Scientist: The target is an isocitrate lyase/phosphoenolpyruvate mutase family protein, or possibly one domain of it: MNESFGDLHHGVRPLVLPNAWDVPSALLLLAAGFPAVGTTSFGVAASAGRPDARRSTAAASLALARDLSRLPCHISVDIEDGYAESPDEVADYAAALPVAGVNIEDSTAERLVDPAAHAEKVAAVKERRPDLFVNARVDTFWLGQDAGTGATLRRALLYVEAGADGVFVPGTSDPDVLRELAAQLPVPLNVLVTPALGLTALTGLGVRRVSTGSLPYRAALHTAVETALAARDEGPLPAAVAYPDLQERLRRHGRT

The starting minibinder is: MTPREQFDALARRYAGDPSEGLQRFFRHWGRKFDRARTPEEQERALAWFLKYLAKYLAYLARR

Colleague: Every structure and binding outcome here is computed, with no measured affinity behind it.

Scientist: True or false: proline in place of Arg44 and phenylalanine in place of Tyr52, both in binder helix 3, strengthen binding.

Colleague: False; predicted binding gets weaker. Phe52 still rests against target Pro186, Val187 and Pro188 but loses tyrosine's hydrogen bond and packing with His10. Arg44 only grazes the target, though proline could disturb its helix. Either change may be responsible.

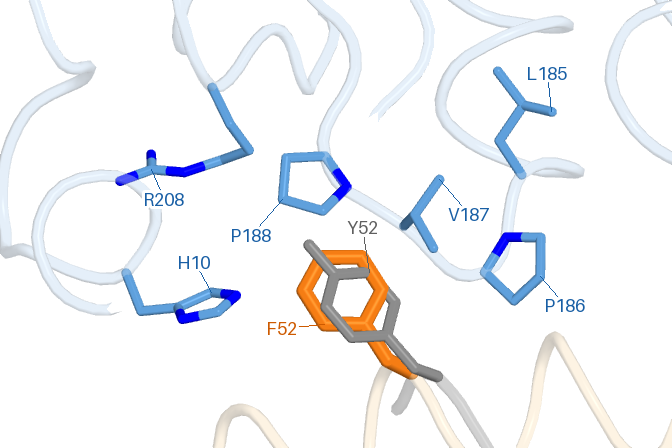
Phenylalanine in place of Tyr52 near target His10 and Pro186 to Pro188, with the old side chain gray, the new orange and target residues blue. The close-ups each come from a single predicted structure, whose polar contacts are dashed; only those that persist from model to model count as bonds in the text.

Scientist: What do leucine in place of Lys55 and glutamine in place of Tyr56, also in helix 3, do to the complex?

Colleague: They greatly weaken it in the prediction, leaving no reliable binding arrangement. Leucine cannot reproduce lysine's hydrogen bond to target Ala182's backbone, and glutamine lacks the ring that lies against target Pro186.

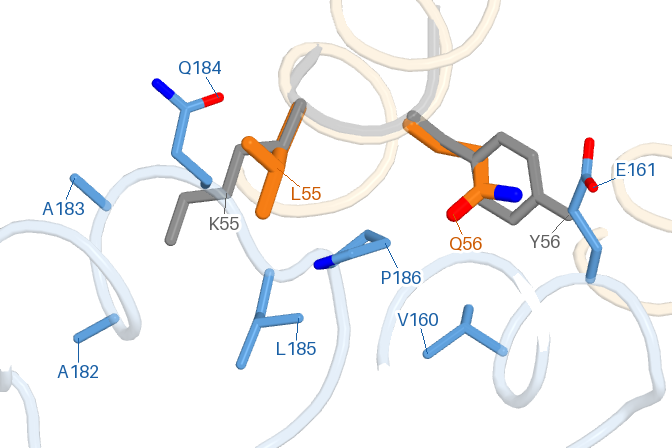
Leucine at 55 and glutamine at 56, overlaid on the earlier pose near target Ala182 to Pro186.

Scientist: Does phenylalanine in place of both Lys55 and Tyr56 cost us anything?

Colleague: Yes, much predicted binding is lost. Phe56 keeps the contact with target Pro186, and Phe55 lies along Ala183 to Pro186, but the backbone hydrogen bond disappears. Greasy contact seems a poor substitute for it.

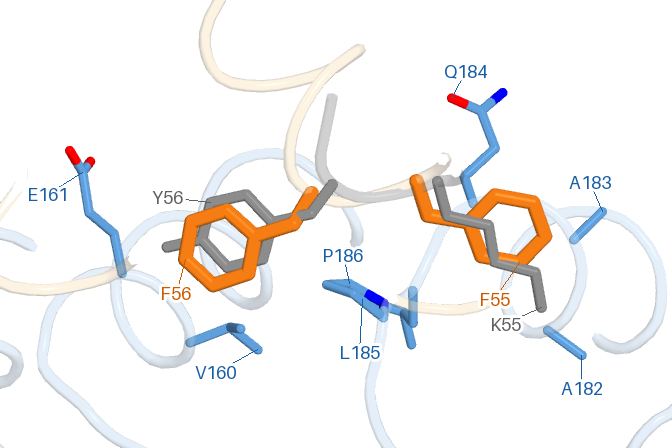
Phenylalanines at 55 and 56 near target Ala182 to Pro186.

Scientist: True or false: phenylalanine in place of Tyr56 with lysine in place of Tyr59 improves binding.

Colleague: False; modelled binding falls sharply, and the placement becomes uncertain. Tyr59, late in helix 3, covers target Leu157 and hydrogen-bonds to Glu161. Lysine suits the acid's charge but probably cannot replace the ring.

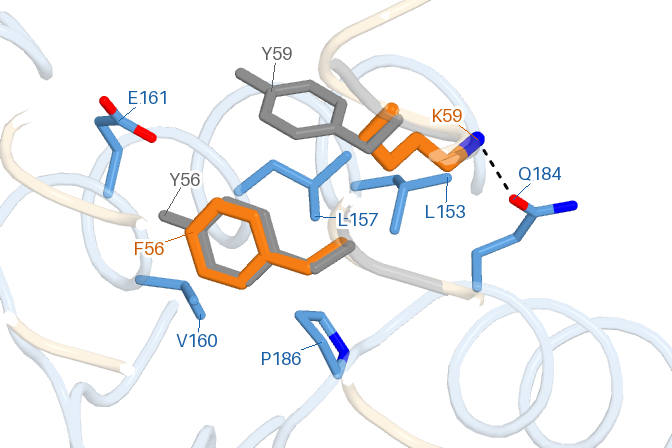
Lysine at 59 and phenylalanine at 56 near target Leu157, Glu161 and Pro186.

Scientist: What do glycine in place of Lys32, in helix 2, and tyrosine in place of Lys55 do?

Colleague: They weaken predicted binding severely, with no dependable pose. Glycine removes a salt bridge to target Asp7 and a hydrogen bond to His10, and may loosen the helix. Position 55 also loses its amine.

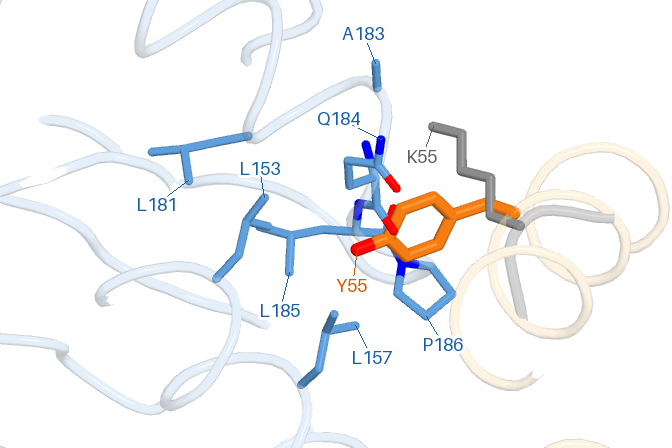
Tyrosine at 55, overlaid on the earlier pose near target Ala183 to Pro186.

Scientist: Is there a cost to histidine in place of Gly21, in helix 2, with phenylalanine in place of Lys55?

Colleague: Yes, a large predicted loss, without a convincing complex. Gly21 hardly reaches target Glu161, so losing Lys55's hydrogen bond is the likelier cause, though histidine's bulk could contribute.

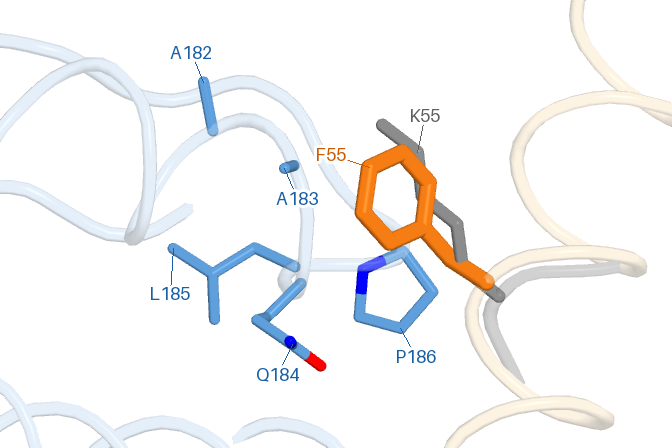
Phenylalanine at 55, overlaid on the earlier pose near target Ala182 to Pro186.

Scientist: True or false: tyrosine in place of Phe25, in helix 2, and histidine in place of Tyr52 strengthen binding.

Colleague: False; expected binding is far weaker, and the pose is unresolved. Phe25 only brushes target Pro186, whereas Tyr52 spans His10 and Pro186 to Pro188. Histidine may be too short to do both.

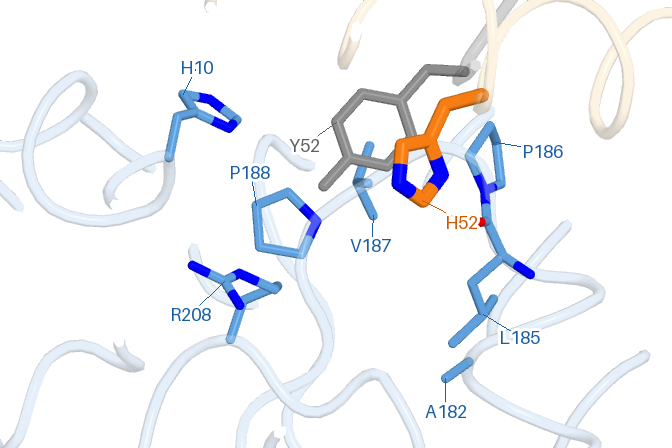
Histidine at 52 near target His10 and Pro186 to Pro188.

Scientist: What happens with leucine in place of Trp29 and phenylalanine in place of Tyr56?

Colleague: The predicted complex weakens drastically and has no trustworthy geometry. Trp29, in helix 2, leans on target His10, and leucine offers less surface. Position 56 loses only a hydroxyl, so I suspect position 29.

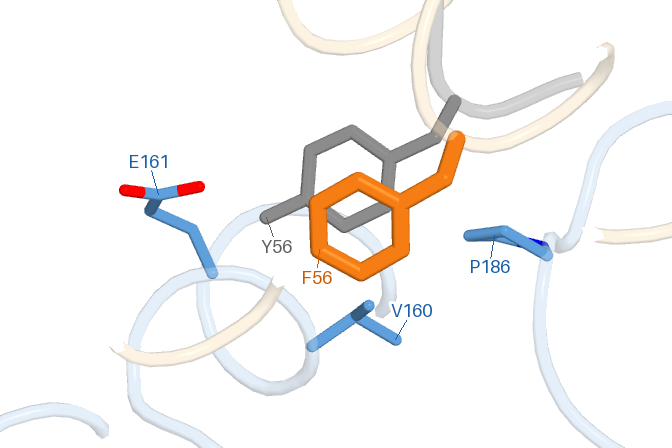
Phenylalanine at 56 near target Val160, Glu161 and Pro186.

Scientist: Do methionine in place of Arg24 and alanine in place of Lys32 cost any binding?

Colleague: Yes, a great deal in the prediction, and no clear pose emerges. Helix 2 gives up two polar anchors together: Arg24's hydrogen bond to target Glu161's backbone, and Lys32's links to Asp7 and His10.

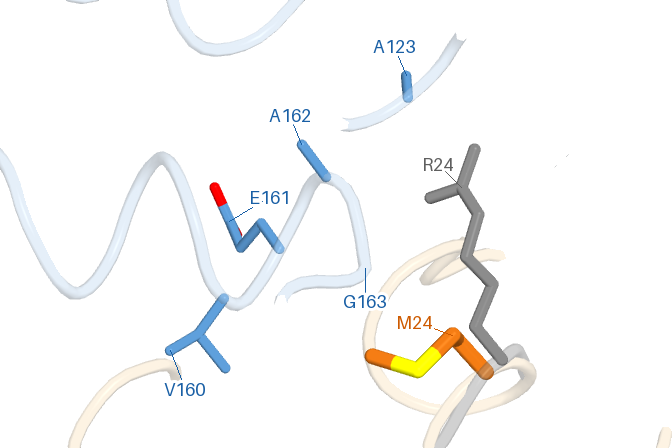
Methionine at 24, overlaid on the earlier pose near target Val160 to Gly163.

Scientist: True or false: asparagine in place of Gly21 and glycine in place of Arg63, at the binder's tail, improve binding.

Colleague: False; predicted binding is essentially unchanged. The binder shifts, and Asn21 meets target Leu157 and hydrogen-bonds to Gln184's backbone. Arg24 takes over Arg63's salt bridge to target Glu161, while Lys32 loses its bridge to Asp7. Gains and losses apparently cancel, and the starting design remains the running best.

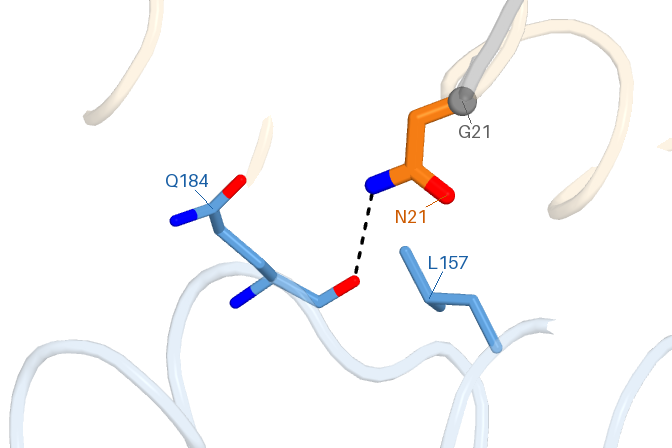
Asparagine at 21 near target Leu157 and Gln184, with the old binder overlaid on the new pose.

Scientist: What do isoleucine in place of Arg24 and glutamine in place of Arg44 do?

Colleague: They weaken modelled binding. Gln44 stays peripheral, while Ile24 trades the backbone hydrogen bond for contact with target Leu157. The binder moves, gaining a salt bridge from Arg27 to target Glu161 but losing Trp29's and Lys32's hold around target His10 and Asp7, seemingly a poor exchange.

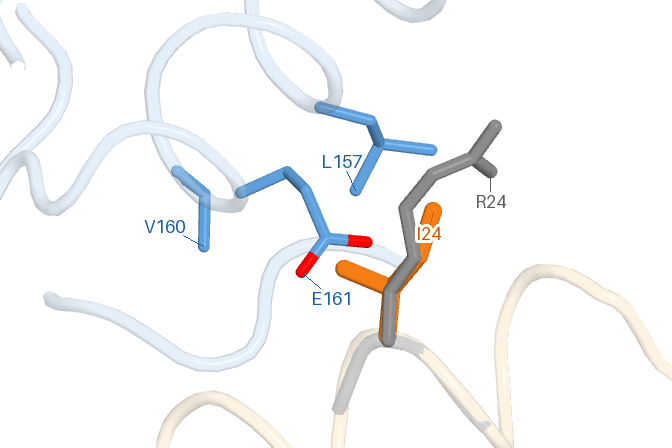
Isoleucine at 24 near target Leu157, Val160 and Glu161, with the old binder overlaid on the new pose.

Scientist: Do glutamate in place of His28, in helix 2, and arginine in place of Lys55 cost us anything?

Colleague: Yes, predicted binding drops steeply, with no settled placement. His28 sits just within reach of target Asp165, which could repel glutamate. Arginine preserves the charge at 55, making it the less obvious suspect.

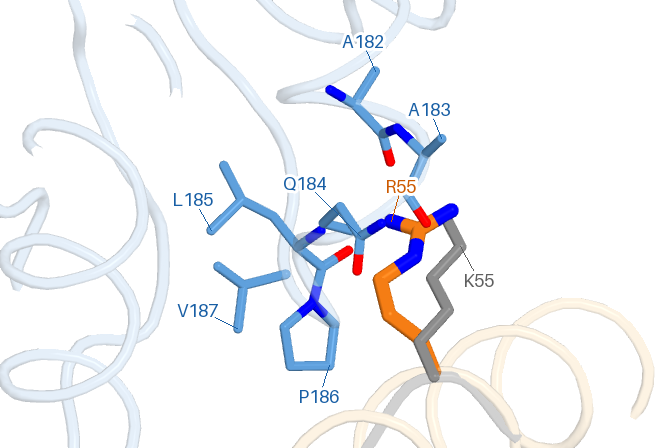
Arginine at 55, overlaid on the earlier pose near target Ala182 to Val187.

Scientist: True or false: leucine in place of Ala36, in a binder loop, and arginine in place of Lys55 strengthen binding.

Colleague: True, predicted binding improves, and this variant becomes the running best. Arg55 hydrogen-bonds to the backbones of target Ala182, Ala183 and Leu185, where lysine reaches only Ala182. That plausibly outweighs the hydrogen bonds lost from binder Trp48 and Arg62. Position 36 makes no lasting target contact either way, though leucine could help indirectly. This also points to Glu28 as the previous variant's problem.

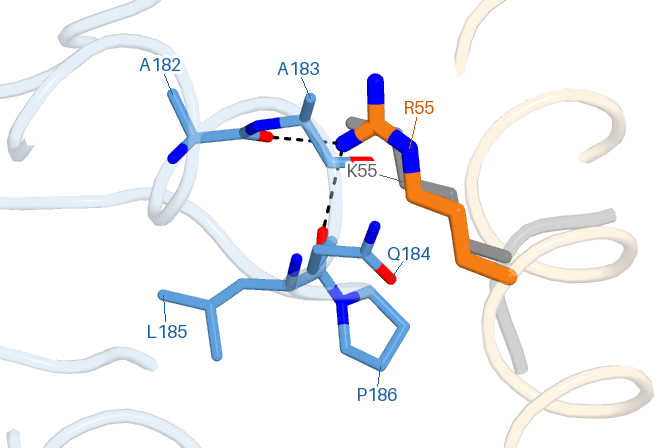
Arginine at 55 near target Ala182 to Pro186.

Scientist: On that background, what do lysine in place of His28 and phenylalanine in place of Tyr56 do?

Colleague: They strengthen the predicted complex, and both carry forward into the running best. Lys28 forms a salt bridge with target Asp165, while Phe56 keeps the contact with Pro186. The new charge pair is the likely gain, although neither change appears alone.

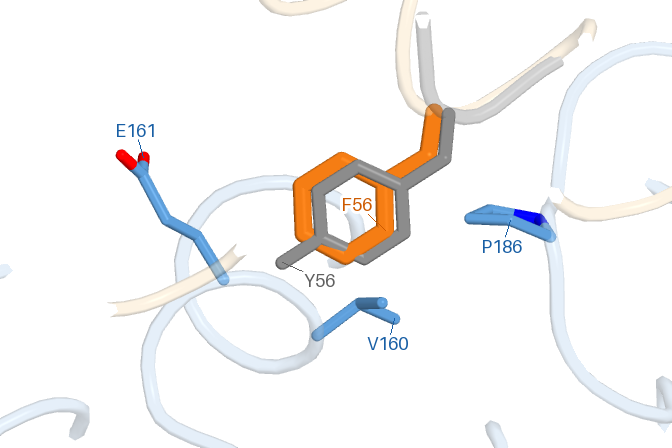
Phenylalanine at 56 near target Val160, Glu161 and Pro186.

Scientist: Is there a price for histidine in place of Arg35, in helix 2, and methionine in place of Tyr52?

Colleague: Yes, a heavy one in computed binding. The running best's salt bridge from Arg35 to target Asp7 disappears. Met52 still touches target Pro186 and Val187 but loses His10 and Pro188. Both losses may matter.

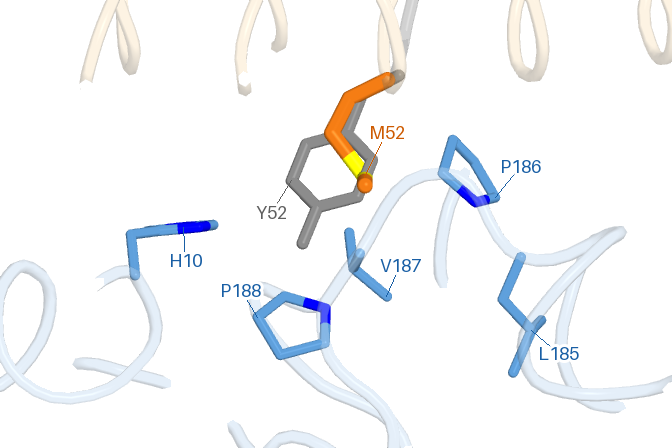
Methionine at 52 near target His10 and Pro186 to Pro188.

Scientist: True or false: histidine in place of Lys28 and isoleucine in place of Tyr52 improve binding.

Colleague: False; predicted binding is much weaker, with no credible pose. Mostly neutral histidine is a poor partner for target Asp165, and isoleucine lacks tyrosine's ring and hydroxyl. Earlier designs bind in the models with His28, so position 52 probably explains much of the drop.

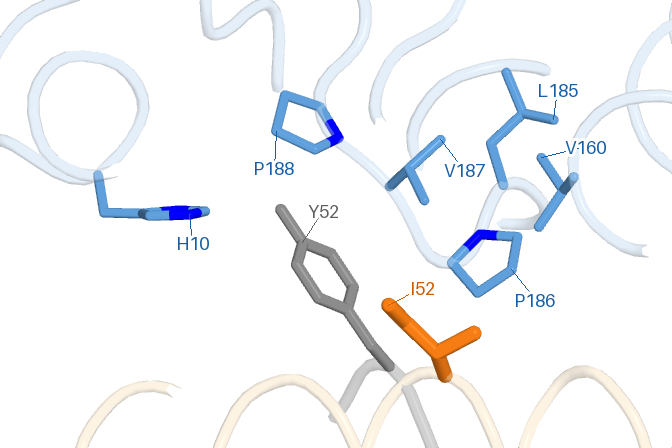
Isoleucine at 52 near target His10 and Pro186 to Pro188.

Scientist: Which design is best overall?

Colleague: The one carrying Lys28, Leu36, Arg55 and Phe56, with a confidently modelled interface and far better predicted binding than the start: MTPREQFDALARRYAGDPSEGLQRFFRKWGRKFDRLRTPEEQERALAWFLKYLARFLAYLARR

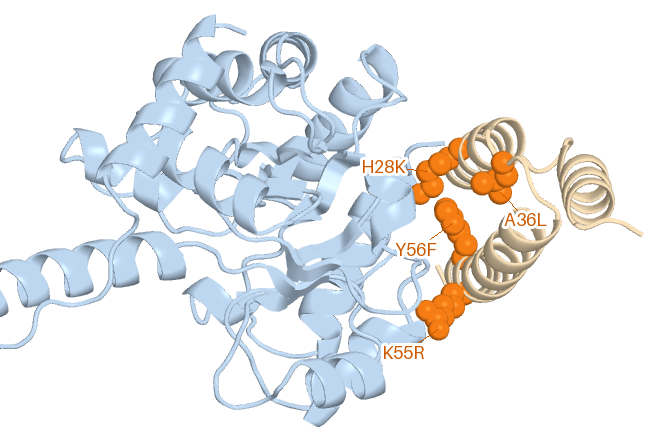
The final complex, target pale blue and binder pale orange, with side chains that differ from the start as orange spheres.

Scientist: What does this target want from a binder?

Colleague: The predictions favor aromatic packing surrounded by positive side chains. In helix 3, they favor Tyr52 linking target His10 to Pro186 through Pro188, a ring at 56 against Pro186, and Tyr59 across Leu157 and Glu161. Trp48 adds contact with target His10 and Arg208, and Arg55 donates hydrogen bonds to the target backbone around Ala182.

In helix 2, they favor Arg24 at the backbone of target Glu161 and Ala162, Lys28 facing Asp165, and Lys32 and Arg35 facing Asp7. The tail's Arg63 pairs with target Glu161 but looks more dispensable.

They argue against replacing Tyr52, putting uncharged bulk at 55 or an acid at 28, and stripping helix 2 of its charges. Since every variant pairs two changes, these preferences for individual positions remain inferences.